The target is an HNH endonuclease domain-containing protein from Segatella copri.

Target sequence: MRHIKLSTKPVELSEEVQEDLTRIFLDDHNKRVWNQPYIKTALLEMTHHKCAYSEVVLGENSSYMEIDHFCPKSLYPDKVVEWGNLVPCCKTCNIKKGNTDPVKISLINPFIRVSSSLFLKTSWKHPC

Starting minibinder: MSWQKIVLLYVINKMKQLEVEDLYYKFSEDDKAVYFIYTKDGKNYELIVIKKGDDEYEIELYEL

A model of the two together, with the target as the first chain:
């Protein structure tokens, strides 16, 4: 099995910093407010320096790594620097995704063999 | 982008929301499922996402 390290949220990305960066983006959508060294480092650590989509090894400089928004920033600007919304990707995968809303996952017949976990039933239809 | 990778990203986003620290995944060789293992509140879980059709998935969750 392949490993994703999810405990890499940077301490520099405090609630106050997120609010400030989001406000800058709302004022000017051309500002790449997610383009912070501490964000890039944390995302690379999460995926072991691989693209989240293709698993292509990403270089250490910004010309090989791009930051993708799972919930597109054009539709969900309030999530522009939300940690759960940021993924590392290669340029090819970032271009292919574009501004498409995330794929909706419909449960046809959920068979859940776990005592009392309800989070999968209620949240899979609208990930943003 | 393959459906397995879309499902992977969906689960990563969900596990971040649940404050899961480590996620393990495997794409099935038959291109029919994605397997996940994670720990939450000291318990180990296996999550299986099975493709049933275009944008249609079945989810199984097991406590290990």
């Amino acid at each position: 099995m392949r490993h994703i390290k999810l405990s890499t949220k940077p301490v520099e990305l405090s609630e106050e910093v997120q609010e400030d960066l989001t406000r800058i983006f709302l004022d000017d959508h051309n500002k790449r407010v997610w383009n912070q060294p501490y964000i890039k480092t944390a995302l690379l650590e999460m995926t072991h320096h691989k693209c989240a989509y293709s698993e292509v090894v990403l270089g250490e400089n910004s010309s090989y790594m791009e930051i993708d928004h799972f919930c597109p920033k054009s539709l969900y600007p309030d999530k522009v620097v939300e940690w759960g919304n940021l993924v590392p990707c290669c340029k090819t995968c970032n271009i292919k995704k574009g501004n498409t809303d995330p794929v909706k996952i419909s449960l046809i017949n959920p068979f859940i063999r776990v005592s009392s976990s309800l989070f999968l039933k209620t949240s899979w239809k609208h990930p943003c | 982008m393959s459906w397995q990778k879309i499902v992977l990203l969906y689960v990563i986003n969900k596990m971040k929301q649940l404050e899961v620290e480590d996620l393990y995944y495997k794409f099935s060789e038959d291109d029919k499922a994605v397997y996940f293992i994670y720990t939450k509140d000291g318990k180990n879980y296996e999550l299986i996402v099975i493709k049933k059709g275009d944008d249609e998935y079945e989810i199984e969750l097991y406590e290990l």

Every verdict on binding, like every structure described, comes from computation rather than measurement.

Round 1 changes binder asparagine 13 to tyrosine and tyrosine 25 to threonine. Asn13 hydrogen-bonds to the target's Gly84 backbone, while Tyr25 touches target Arg2 and Ile4. Is this variant predicted to outperform the starting design?

Result: It is, and it becomes the incumbent, the design on which further mutations are made. Tyr13 contacts target Phe70, Cys71, Gly84, Asn85 and Pro127 and hydrogen-bonds to Lys79 and Glu82. Thr25 keeps a backbone bond to target Arg2. The new ring and hydroxyl plausibly explain the gain, though neither mutation is tested alone.

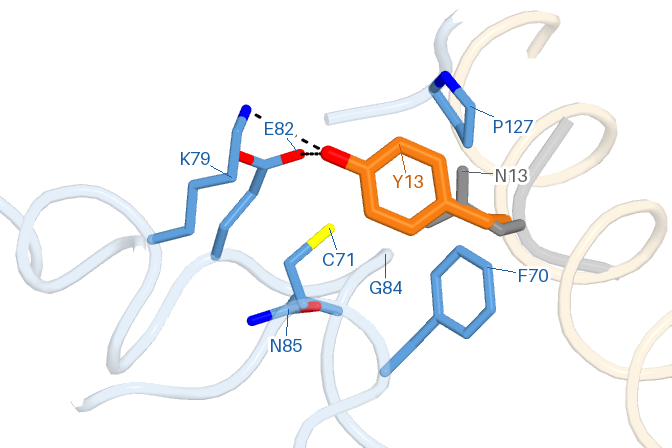
Asparagine 13 (old side chain, gray) to tyrosine (new, orange), with target residues in blue, including Phe70, Lys79 and Glu82. The close-ups each come from a single predicted structure, whose polar contacts are dashed; the text goes by what most predictions agree on, which may be fewer bonds.

Round 2 changes tyrosine 10 to arginine, threonine 25 to aspartate and isoleucine 59 to leucine. On the target, the tyrosine touches Phe70, Ile105, Trp124 and Pro127, the threonine Arg2, and the isoleucine Leu107 and Trp124. Is this an improvement?

Result: No, it is a large predicted step backward, with no reliable placement of the binder. A charge in the hydrophobic patch may be responsible, but the mutations cannot be separated.

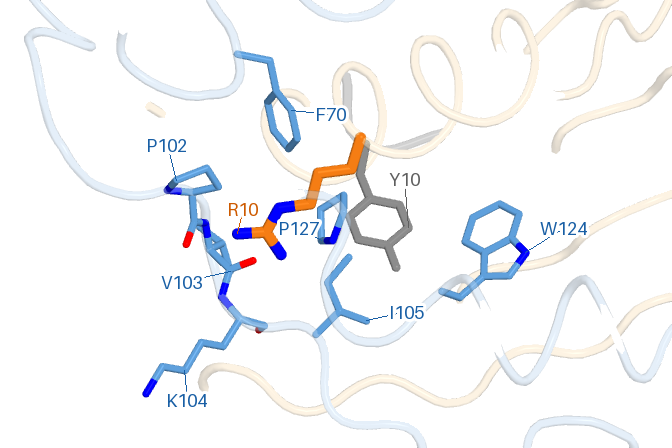
Tyrosine 10 to arginine, overlaid on the earlier pose near target Phe70, Ile105 and Trp124.

Round 3 changes lysine 16 to arginine. The lysine lies against target Leu6 and Met46 and hydrogen-bonds to the Trp83 and Leu86 backbones. Does the modelled complex tighten or loosen?

Result: It tightens in the model, and the mutation is kept. Arg16 adds a bond to the target's Gly84 backbone, and binder Glu60 now meets target Phe111. Arginine's branched tip probably reaches more backbone carbonyls than lysine's amine can.

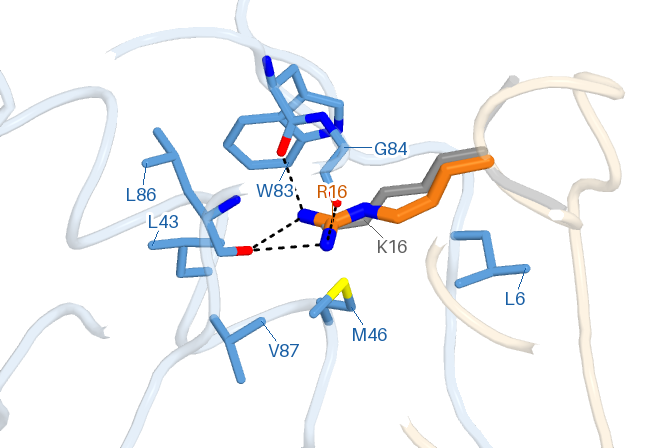
Lysine 16 to arginine, with target Trp83, Gly84 and Leu86.

Round 4 changes tyrosine 10 to asparagine, lysine 14 to arginine and tyrosine 24 to tryptophan. Tyr10 covers the patch around target Phe70, Lys14 touches target Ser123 and Trp124, and Tyr24 rests on target Met1 and His3. How would this binder fare?

Result: Likely better than the incumbent, which it replaces. Asn10 retains only target Phe70, Arg14 adds a hydrogen bond to the target's Trp124 backbone, and Trp24 keeps the same partners. The new bond or broader ring may outweigh the lost contacts.

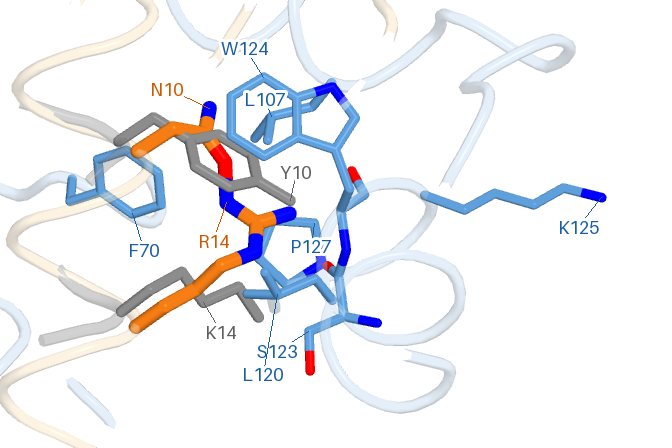
Tyrosine 10 to asparagine and lysine 14 to arginine, with target Phe70, Ser123 and Trp124.

Round 5 changes asparagine 10 to tyrosine, arginine 16 to lysine and tryptophan 24 to tyrosine. The outgoing residues touch, respectively, target Phe70, the Gly84 region, and Met1 with His3. Is the variant predicted to outperform the incumbent?

Result: No, it is predicted to underperform. Tyr10 regains broad contacts, but Lys16 lacks the bond to target Gly84, and Arg14 loses its bond to target Trp124. Those backbone bonds may matter more than extra packing.

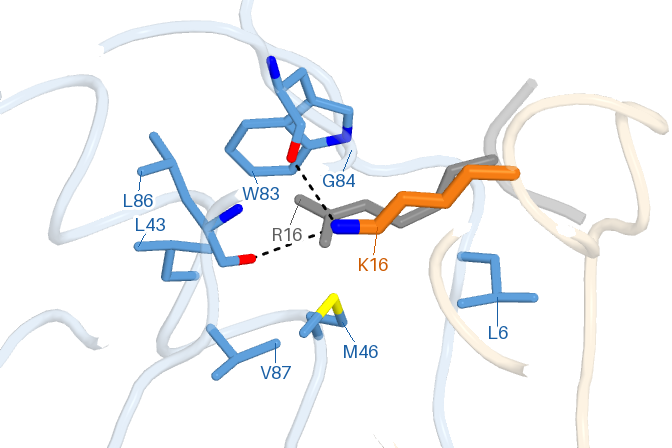
Arginine 16 to lysine, with target Trp83, Gly84 and Leu86.

Round 6 changes isoleucine 59 to leucine, at a strand position touching target Trp124. Is this an improvement?

Result: No, predicted binding is on par, and Ile59 stays. Leucine touches target Leu107 as well as Trp124, and these similar hydrophobic side chains seem interchangeable here.

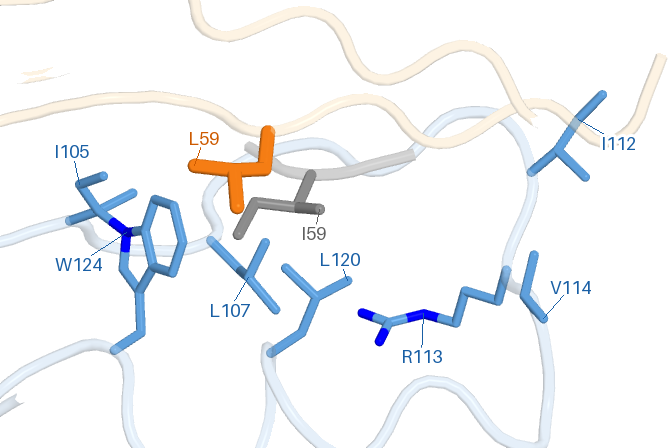
Isoleucine 59 to leucine, with target Leu107 and Trp124.

Round 7 changes valine 20 to alanine, in a loop resting on target Leu6. Does the modelled complex tighten or loosen?

Result: It loosens greatly, and the model finds no dependable arrangement. Valine's branched side chain probably supplies hydrophobic contact that alanine is too short to make.

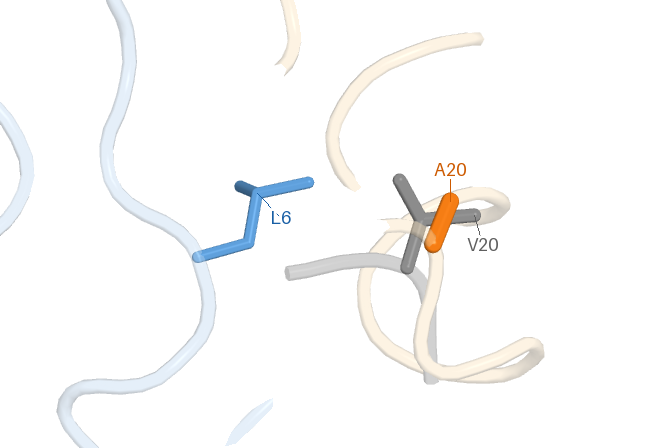
Valine 20 to alanine, overlaid on the earlier pose beside target Leu6.

Round 8 changes valine 7 to alanine and aspartate 55 to phenylalanine. Val7, in the helix, has no lasting target contact, and Asp55, in a loop, grazes target Ile105. How would this binder fare?

Result: Likely far worse than the incumbent, with its position unresolved. The sparse original contacts do not explain the loss.

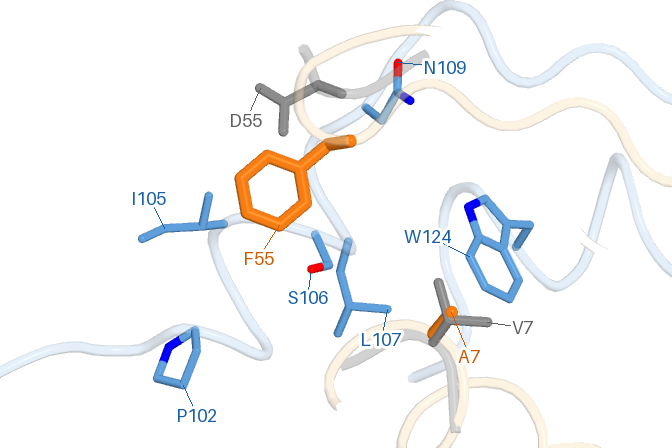
Aspartate 55 to phenylalanine and valine 7 to alanine, overlaid on the earlier pose near target Ile105 and Trp124.

Round 9 changes isoleucine 6 to aspartate. In the incumbent, this helix residue has no consistent target partner. Is the variant predicted to outperform it?

Result: It is, and it becomes the incumbent. Asp6 also lacks a partner, but binder Met1 gains contact with target Cys93, and binder Leu47 with target Trp124. The benefit may be indirect, since negative charge often stabilizes the start of a helix.

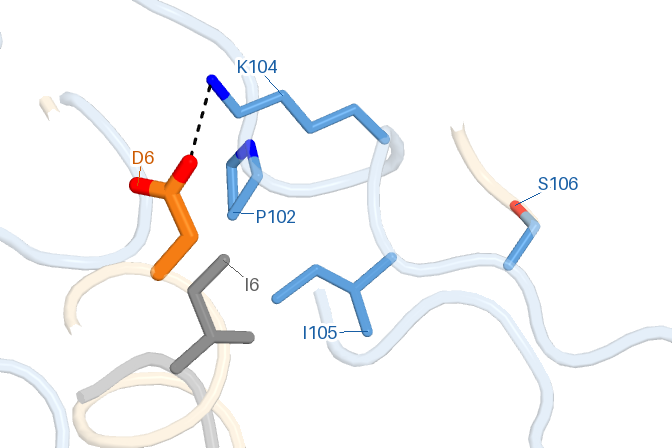
Isoleucine 6 to aspartate, with target Pro102, Lys104 and Ile105.

Round 10 changes valine 20 to leucine and threonine 25 to methionine. The valine touches target Leu6, and the threonine target Arg2. Is this an improvement?

Result: No, it is a predicted step backward. Met25 preserves the contacts with target Arg2, but Leu20 only brushes target Leu6 and Ser7, and some helix contacts disappear. With round 7, this suggests that position 20 prefers valine's size, though methionine may share the blame.

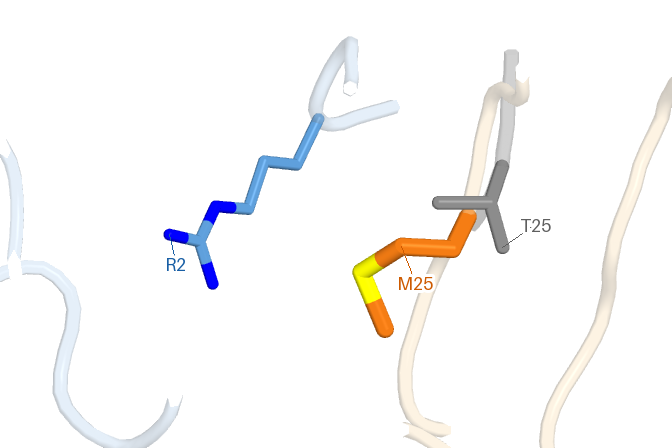
Threonine 25 to methionine, with target Arg2.

Round 11 changes glutamate 21 to asparagine. This loop residue lies against target Ser7 and bonds backbone to backbone with Leu6 and Ser7. Does the modelled complex tighten or loosen?

Result: It loosens sharply in the model, leaving no trustworthy placement. Asparagine could make the same backbone bonds, so the contacts leave this unexplained.

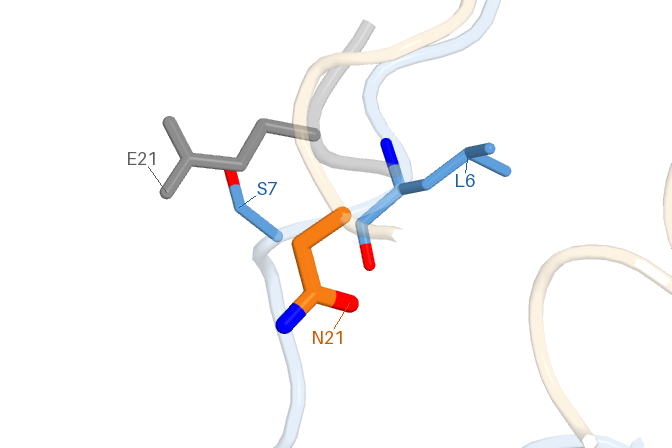
Glutamate 21 to asparagine, overlaid on the earlier pose beside target Leu6 and Ser7.

Round 12 changes methionine 1 to aspartate, isoleucine 37 to tryptophan and tyrosine 57 to lysine. On the target, the methionine touches Tyr53 and Cys93, the isoleucine Met1, and the tyrosine Ile105. How would this binder fare?

Result: Likely far worse than the incumbent. The binder shifts, and none of the new residues holds a target contact. Putting charges or extra bulk at these hydrophobic contacts probably disrupts the fit.

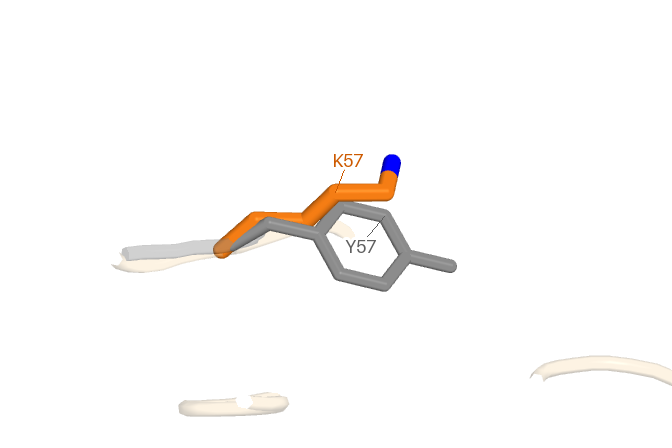
Tyrosine 57 to lysine, with the old binder overlaid on the new pose and no target residue near enough to draw.

Round 13 changes methionine 1 to histidine, where the binder's tip meets target Tyr53 and Cys93. Is the variant predicted to outperform the incumbent?

Result: No, it is predicted to underperform. His1 keeps target Tyr53 but loses Cys93, and binder Leu47 leaves target Trp124. A flexible, nonpolar chain seems to suit this spot better than a polar ring.

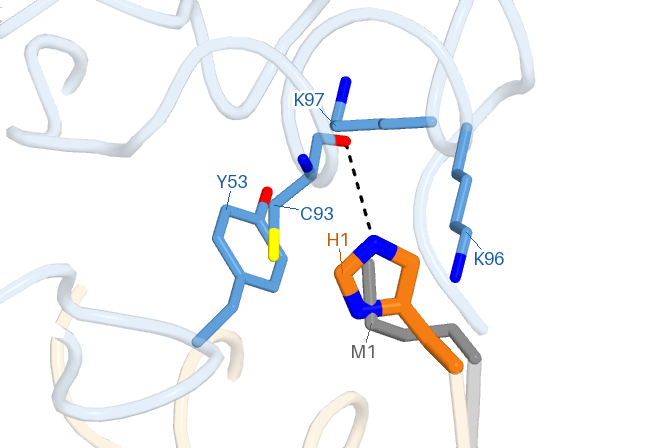
Methionine 1 to histidine, with target Tyr53 and Cys93.

Round 14 changes glutamine 17 to glutamate and glutamate 58 to valine. Gln17, in the helix, skims target Glu82 and Gly84, while Glu58, in a strand, just reaches target Asn109. Is this an improvement?

Result: No, it is a large predicted setback. Val58 meets target Phe111, but Glu17 has no stable partner, and binder Met1 and Leu47 lose target Cys93 and Trp124, respectively. Repulsion from target Glu82 is one possible cause.

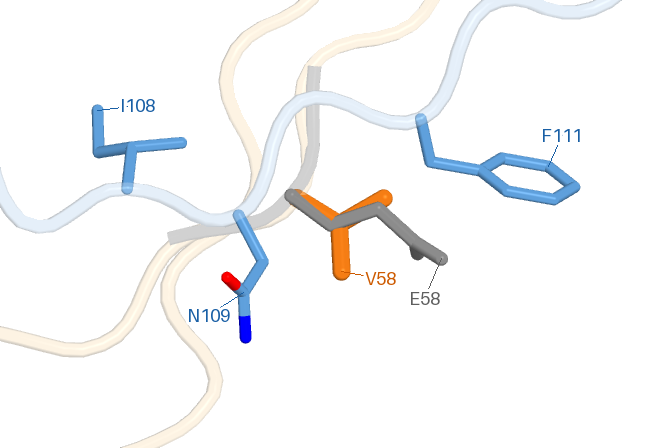
Glutamate 58 to valine, with target Ile108, Asn109 and Phe111.

Round 15 changes arginine 16 to methionine. The arginine hydrogen-bonds to the target backbone at Trp83, Gly84 and Leu86. Does the modelled complex tighten or loosen?

Result: It loosens greatly, and no convincing pose is predicted. Methionine's side chain cannot donate hydrogen bonds, so donor capacity probably explains the order of arginine, then lysine, then methionine.

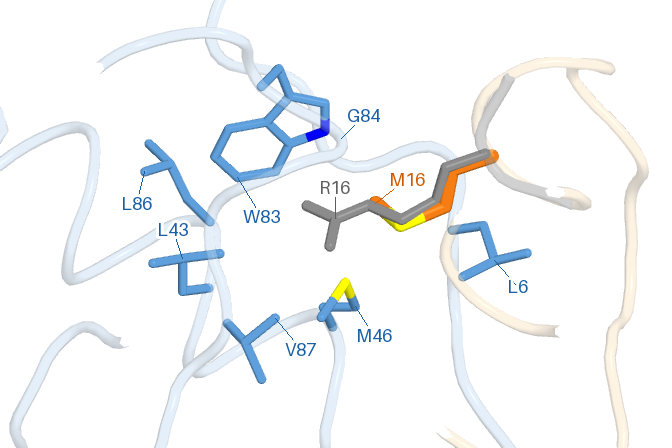
Arginine 16 to methionine, overlaid on the earlier pose near target Trp83, Gly84 and Leu86.

Round 16 changes leucine 9 to alanine. This helix residue nestles against target Ala52, Tyr53, Phe70 and Val87. How would this binder fare?

Result: Likely on par with the incumbent, so Leu9 stays. Alanine still touches target Tyr53 and Phe70, and binder Lys5 picks up target Ser54, which may offset the lost bulk.

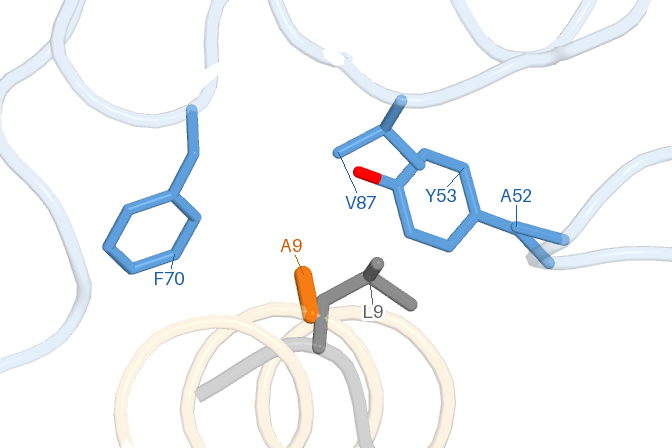
Leucine 9 to alanine, with target Ala52, Tyr53, Phe70 and Val87.

Round 17 changes tryptophan 24 to tyrosine and threonine 25 to tyrosine. These strand residues run along target Met1, Arg2 and His3. Is the variant predicted to outperform the incumbent?

Result: No, it is predicted to fall far short and cannot be placed reliably. Both tyrosines contact the target in the starting design, so their cost may depend on the mutations made since.

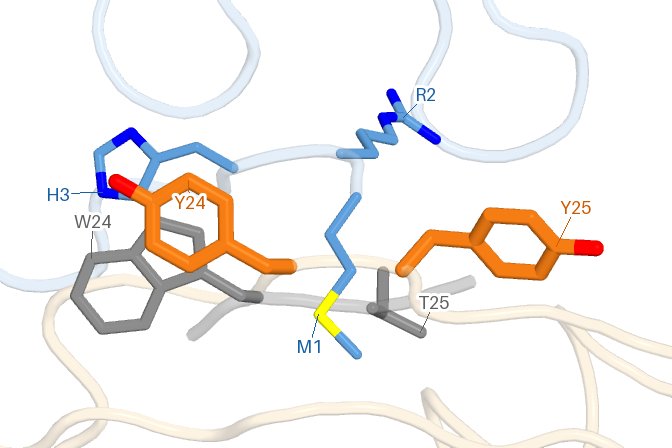
Tryptophan 24 to tyrosine and threonine 25 to tyrosine, overlaid on the earlier pose beside target Met1, Arg2 and His3.

Round 18 changes aspartate 6 to isoleucine and threonine 25 to alanine. Asp6 has no regular target contact, while Thr25 lies against target Arg2 and bonds to its backbone. Is this an improvement?

Result: No, it is a large predicted step backward. Ile6 touches target Val103, while Ala25 keeps the backbone bond but loses its packing. Undoing round 9 probably contributes, and alanine's share is unknown.

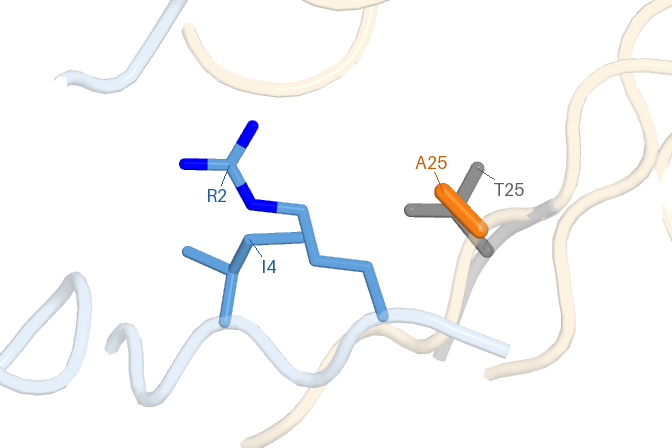
Threonine 25 to alanine, with target Arg2 and Ile4.

The best design is the incumbent from round 9, predicted to bind far better than the start. It carries Asp6, Asn10, Tyr13, Arg14, Arg16, Trp24 and Thr25.

Final sequence: MSWQKDVLLNVIYRMRQLEVEDLWTKFSEDDKAVYFIYTKDGKNYELIVIKKGDDEYEIELYEL

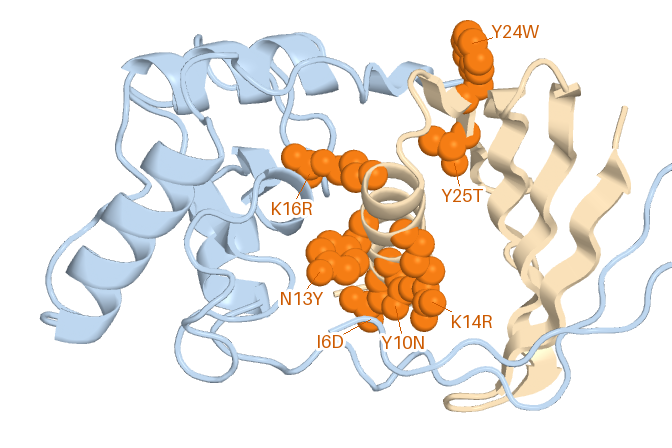
The final complex, with the target pale blue, the binder pale orange and the mutated side chains as orange spheres.

The predictions favor a binder helix that supplies hydrogen bonds to the target. The clearest case is Arg16, facing the target backbone at Trp83, Gly84 and Leu86. Tyr13, reaching target Phe70, Lys79 and Glu82, and Arg14, beside target Trp124, also appear useful, though each arrives with other mutations. Binder Asp6 helps without steady contact.

They also favor a loop and strand paired with the target's first residues, using a compact hydrophobic Val20, Glu21 and, less certainly, Trp24 and Thr25. Binder Met1 supplies flexible nonpolar packing, while position 9 tolerates alanine and position 59 leucine. The predictions argue against removing hydrogen-bond donors at 16, shrinking 20, or placing asparagine at 21 or histidine at 1. Combined mutations further suggest avoiding charges at binder positions 1, 10 and 57, which face hydrophobic parts of the target.